# Reshaping a nanobody against a Myxococcus AMIN domain-containing protein

The surface covered by the nanobody consisted mainly of a loop bearing two adjacent phenylalanines, with a strand alongside and charged residues at the margins. It belonged to an AMIN domain-containing protein from Myxococcus. All structures and binding effects described here were computed, and none was measured in an experiment.

Target sequence: MEPSRQGGASSDVTVSSRRKTLTLVGFQPQASASRVFVRTNEPVSYSVSEQGRVVVLELENTRVDSSNNTLPLDTSFFASPVLRVDPSASGRDVRITIQLRQATPFQARQEGNVISLDFQRTGR

Starting nanobody (VHH) sequence: QVQLVETGGGLVQAGGSLRLSCVASGGTSSIKITGWFRQAPGKERDFVAGIILSSGETYYQDSVKGRFTISRDNAKNTVYLQMNSLKPEDTAVYYCKAGLGNTLYYPRELSVWGRGTLVTVSS

Residues are numbered sequentially along each chain, without an antibody numbering scheme. At each step a script changed the binder, and the variant was compared with the reference, the best design up to that point.

## 1. Isoleucine 33 to phenylalanine

Ile33, in the binder's CDR1, rested against the target's Phe77 and Phe78. Changing it to phenylalanine was predicted to diminish binding sharply. No reliable binding arrangement emerged, perhaps because a third ring could not fit beside the pair.

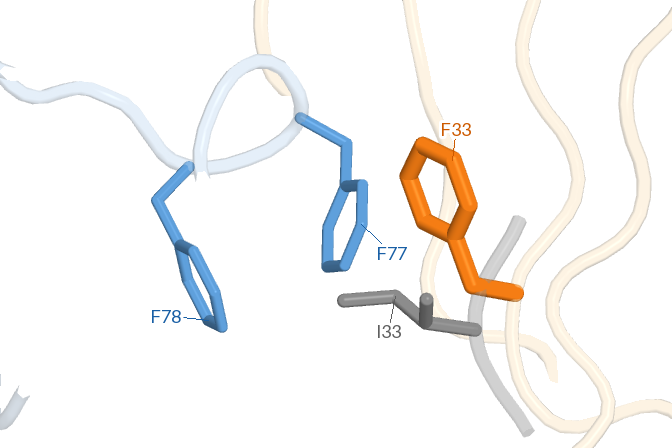
Isoleucine 33 to phenylalanine beside target Phe77 and Phe78, with the old side chain gray, the new one orange and target residues blue. Dashes in these pictures mark polar contacts in a single prediction; only those that persist from model to model count as bonds in the text.

## 2. Glutamate 109 to valine

In CDR3, Glu109 packed against target Pro72, shared a backbone hydrogen bond with it and formed a salt bridge with Arg84, while lying near Asp74. The valine variant was expected to be a stronger binder and became the reference. Val109 packed against Asp74, so relief from like-charge repulsion plausibly outweighed the lost bonds.

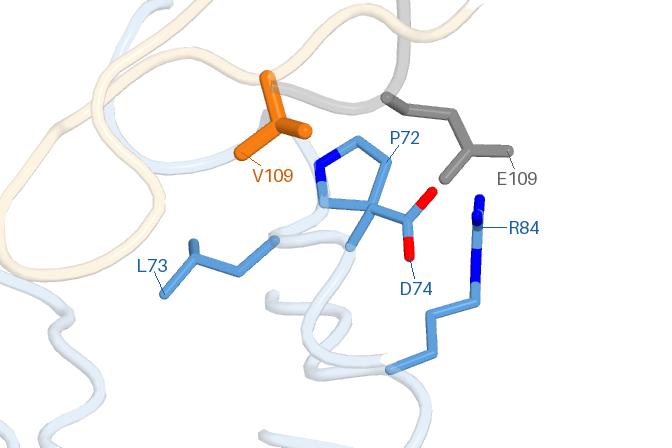
Glutamate 109 to valine, with target Pro72, Leu73, Asp74 and Arg84.

## 3. Lysine 97 to alanine

Lys97 of CDR3 made a salt bridge with target Asp74, hydrogen-bonded to Ser76 and lay against Phe77. With alanine there, a far weaker binder was expected. The complex could not be modelled with confidence; a methyl group presumably offered neither the reach nor the charge required.

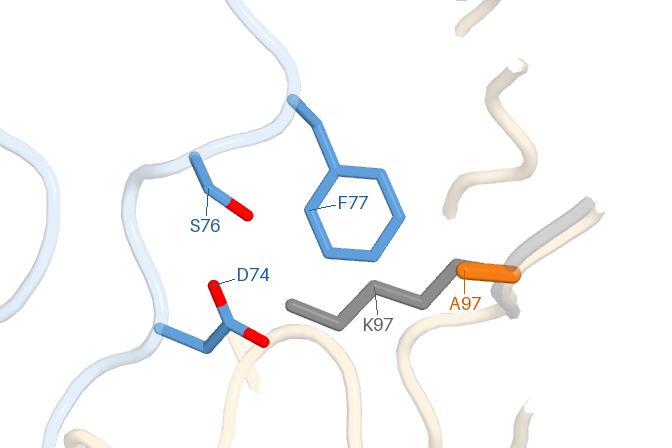
Lysine 97 to alanine, laid onto the earlier pose, with target Asp74, Ser76 and Phe77.

## 4. Glycine 35 to serine and tyrosine 59 to histidine

Gly35 in CDR1 grazed target Phe77, and Tyr59 in CDR2 packed against Phe78. Together, the changes were predicted to diminish binding. Ser35 hydrogen-bonded to the Phe77 backbone and touched its side of the loop, while His59 kept the Phe78 contact. Target Phe77 also gained binder Ser111 as a neighbour but lost binder Phe37. These contacts did not clearly explain the decline, and neither change could be singled out.

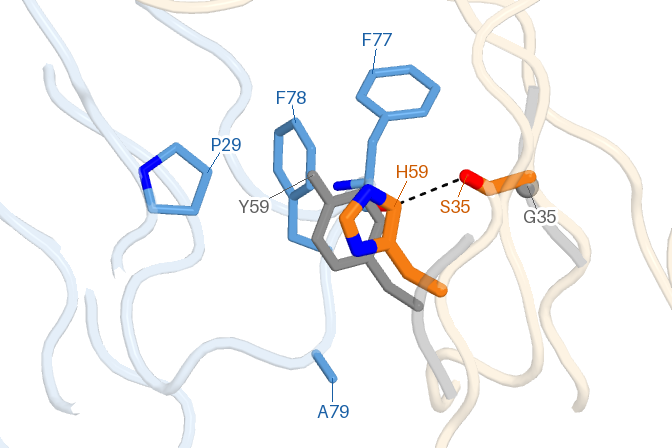
Tyrosine 59 to histidine and glycine 35 to serine, with target Pro29, Phe77, Phe78 and Ala79.

## 5. Glycine 35 to arginine and arginine 108 to lysine

Gly35 lay just within reach of target Phe77, while Arg108 in CDR3 leaned on Leu71. This variant was expected to be a much weaker binder, and its placement was uncertain. Crowding by Arg35 seemed a likelier cause than the conservative lysine, although the two were not separated.

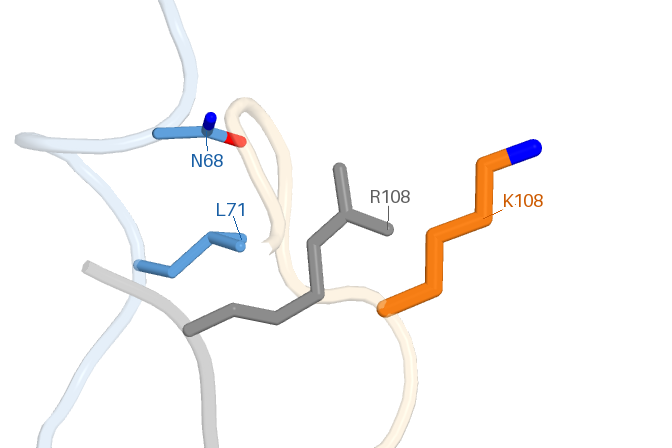
Arginine 108 to lysine, laid onto the earlier pose, with target Asn68 and Leu71.

## 6. Proline 107 to threonine and arginine 108 to valine

Within CDR3, Pro107 had no steady contact with the target, and Arg108 rested on target Leu71. The pair was predicted to boost binding and was carried forward.

The binder shifted its position. Thr107 met target Gly26 and Leu73, and Val108 packed against Asp74 and Phe77, forming a backbone hydrogen bond with Asp74. Binder Tyr105 gained a backbone bond to target Phe27, while Tyr106 gained packing against Phe27 and Pro29. Two β-branched residues may have favored an extended loop able to pair with the target's backbone, but the credit could not be divided.

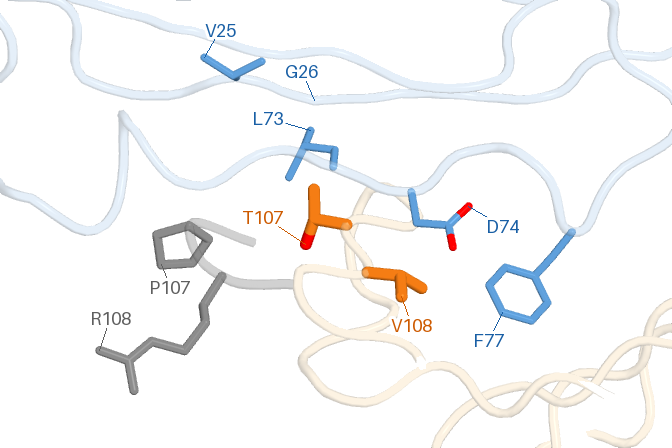
Arginine 108 to valine and proline 107 to threonine, with the old binder laid onto the new pose, beside target Val25, Gly26, Leu73, Asp74 and Phe77.

## 7. Valine 108 to arginine and valine 109 to leucine

Val108 held its contacts with target Asp74 and Phe77, and Val109 now sat against Leu71. A weaker binder was expected from these two changes. Arg108 lay against Asn68 and Leu71, without the backbone bond, and Leu109 against Leu73 and Asp74. Binder Tyr105 left target Leu24 and Phe37, while Tyr106 exchanged Phe27 for Leu24. The loop appeared to have slipped out of its favorable alignment.

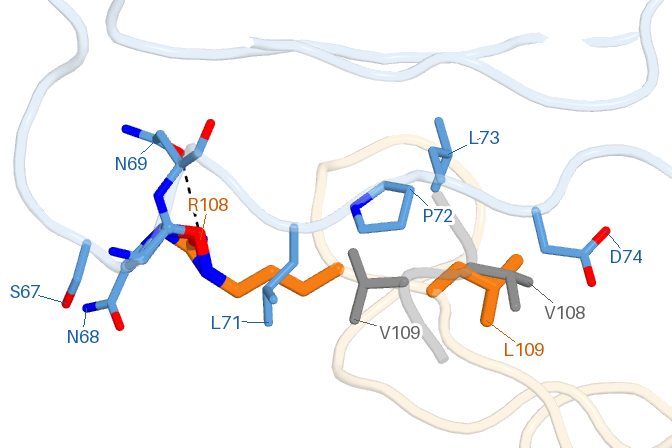
Valine 108 to arginine and valine 109 to leucine, with the old binder laid onto the new pose, beside target Ser67, Asn68, Asn69, Leu71, Pro72, Leu73 and Asp74.

## 8. Lysine 97 to tyrosine

Lys97 still engaged target Asp74, Ser76 and Phe77. Tyrosine in its place was predicted to diminish binding greatly, and no dependable complex resulted. Its hydroxyl could donate a hydrogen bond, but probably could not stand in for a positive charge beside Asp74.

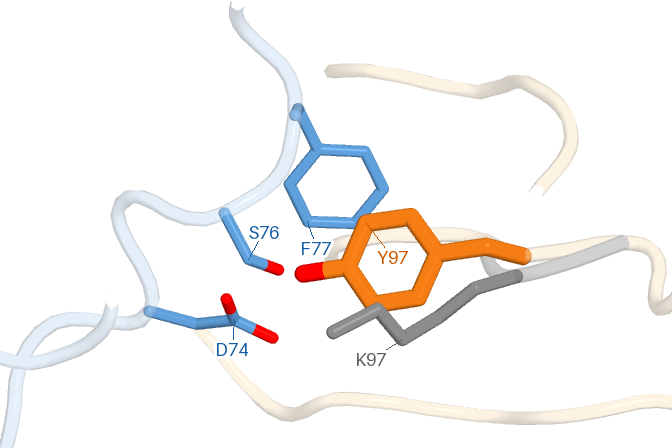
Lysine 97 to tyrosine, laid onto the earlier pose, with target Asp74, Ser76 and Phe77.

## 9. Lysine 97 to valine and serine 111 to tyrosine

Both CDR3 residues bonded to target Asp74, Lys97 by its salt bridge and Ser111 by a hydrogen bond. The variant was expected to be a far weaker binder and had no well-defined position on the target. Losing the lysine might have sufficed, leaving the effect of Tyr111 unknown.

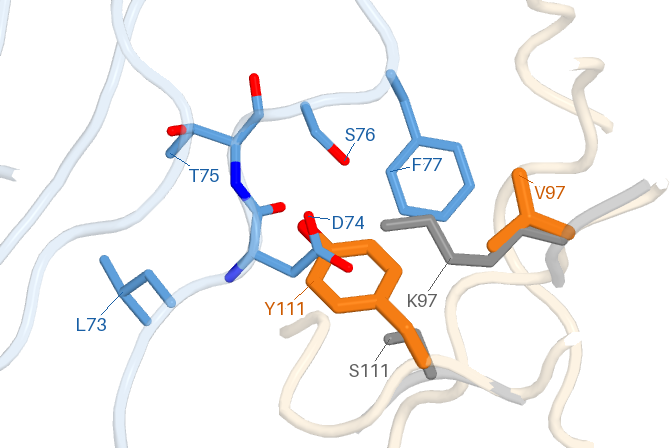
Serine 111 to tyrosine and lysine 97 to valine, laid onto the earlier pose, with target Leu73, Asp74, Thr75, Ser76 and Phe77.

## 10. Glycine 50 to glutamate

Gly50 in CDR2 made only glancing contact with target Phe77. Glutamate was predicted to diminish binding severely. No trustworthy arrangement was found, possibly because a long, charged side chain intruded on the space around the ring.

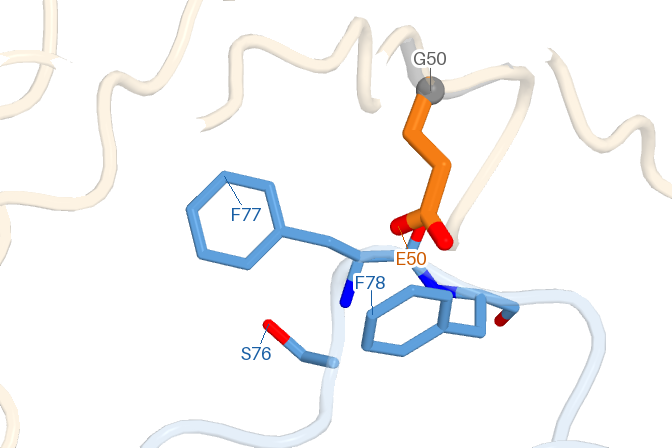
Glycine 50 to glutamate, laid onto the earlier pose, with target Ser76, Phe77 and Phe78.

## 11. Glycine 50 to arginine

The same glycine, at the edge of target Phe77, was changed to arginine. Again a much weaker binder was expected. Arg50 packed against Phe77 and hydrogen-bonded to its backbone, but binder Phe47 lost Phe78 and Ala79, and Tyr59 moved from Phe78 to Ala79. Since both charges fared poorly, bulk was the likely common problem.

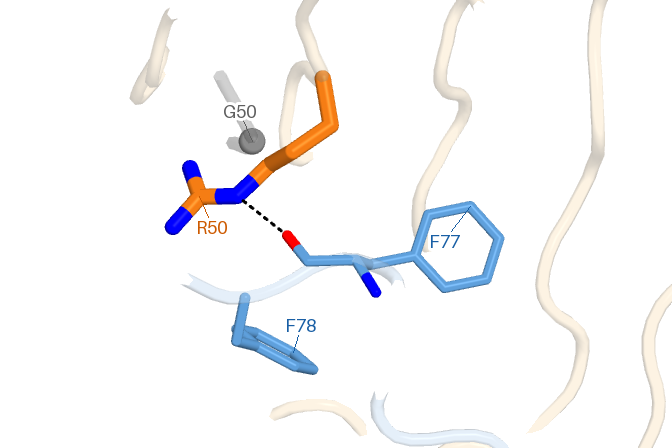
Glycine 50 to arginine, with target Phe77 and Phe78.

## 12. Lysine 97 to phenylalanine and valine 108 to asparagine

Lys97 and Val108 each contacted target Asp74 and Phe77. Replacing both was predicted to diminish binding greatly, and the binder could not be placed reliably. Removing charge and nonpolar packing together left the cause ambiguous.

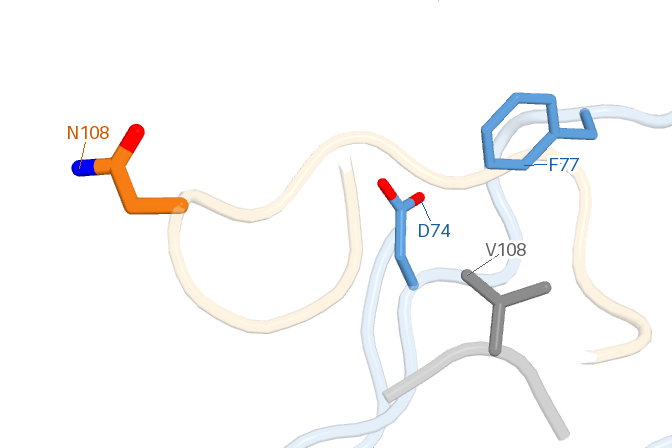
Valine 108 to asparagine, laid onto the earlier pose, with target Asp74 and Phe77.

## 13. Lysine 97 to phenylalanine

Here Lys97, the partner of target Asp74, Ser76 and Phe77, was changed alone. This too was expected to give a far weaker binder, and no credible complex appeared. The phenylalanine was thus sufficient for a large predicted loss, probably because a ring could not replace the lysine's polar bonds.

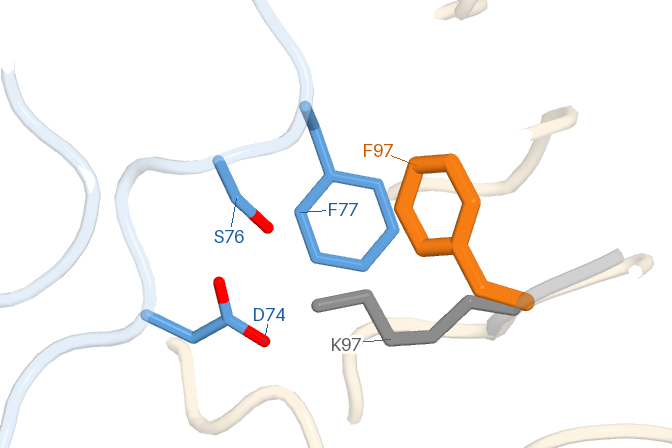
Lysine 97 to phenylalanine, laid onto the earlier pose, with target Asp74, Ser76 and Phe77.

## 14. Asparagine 102 to leucine

Asn102 in CDR3 had no consistent partner on the target. Leucine was predicted to boost binding, and the variant became the reference. Leu102 only brushed target Phe78, while binder Phe37 lost contact with Phe77. A nonpolar neighbour may have suited Phe78, but the contacts explained little of the gain.

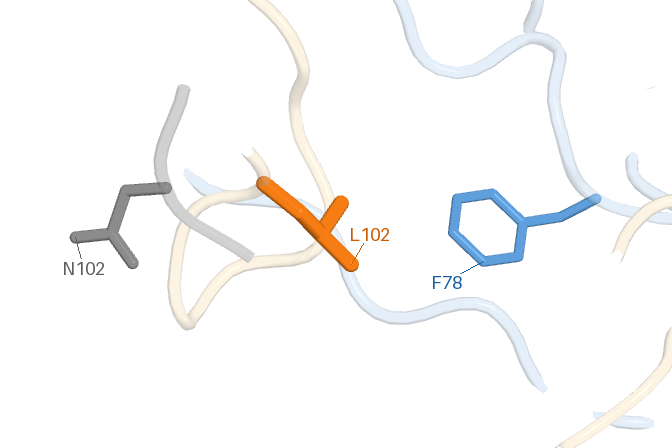
Asparagine 102 to leucine, with target Phe78.

## 15. Threonine 34 to serine

Thr34 in CDR1 lightly touched target Phe77. Serine was predicted to leave binding essentially unchanged, so the reference stood. The faint contact persisted, suggesting that the methyl group contributed little.

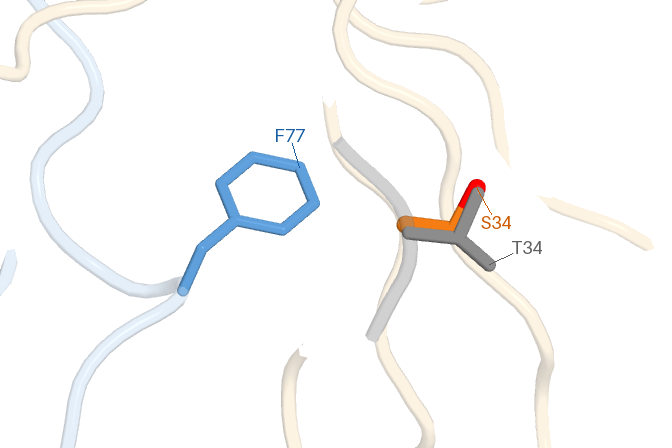
Threonine 34 to serine, with target Phe77.

## The best design and the target's preferences

The design from step 14 was the best overall, carrying Leu102, Thr107, Val108 and Val109. Its interface was confidently modelled, and it was expected to be a far stronger binder than the starting nanobody.

Final sequence: QVQLVETGGGLVQAGGSLRLSCVASGGTSSIKITGWFRQAPGKERDFVAGIILSSGETYYQDSVKGRFTISRDNAKNTVYLQMNSLKPEDTAVYYCKAGLGLTLYYTVVLSVWGRGTLVTVSS

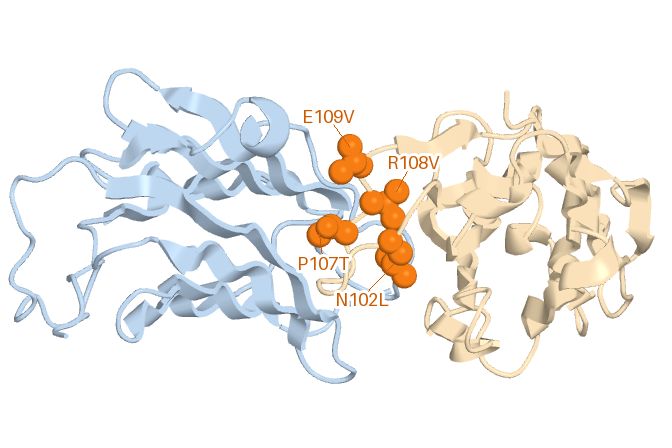
The final complex, with the target pale blue, the binder pale orange and side chains that differ from the start as orange spheres.

The predictions favored nonpolar packing around target Phe77 and Phe78, supplied chiefly by binder Ile33, Phe47, Tyr59 and Tyr106, together with Lys97 to engage target Asp74 and Ser76. They also favored a CDR3 with Leu102 and compact, uncharged residues at 107 to 109, in which Val108 and Tyr105 bonded to the backbones of target Asp74 and Phe27. At the rim, binder Glu44, Asp46 and Asp62 paired with target Arg53, Arg101 and Arg121, although these were never varied. The features to avoid were an uncharged residue at 97, glutamate at 109, an aromatic ring at 33, and long side chains in place of Gly50 and probably Gly35.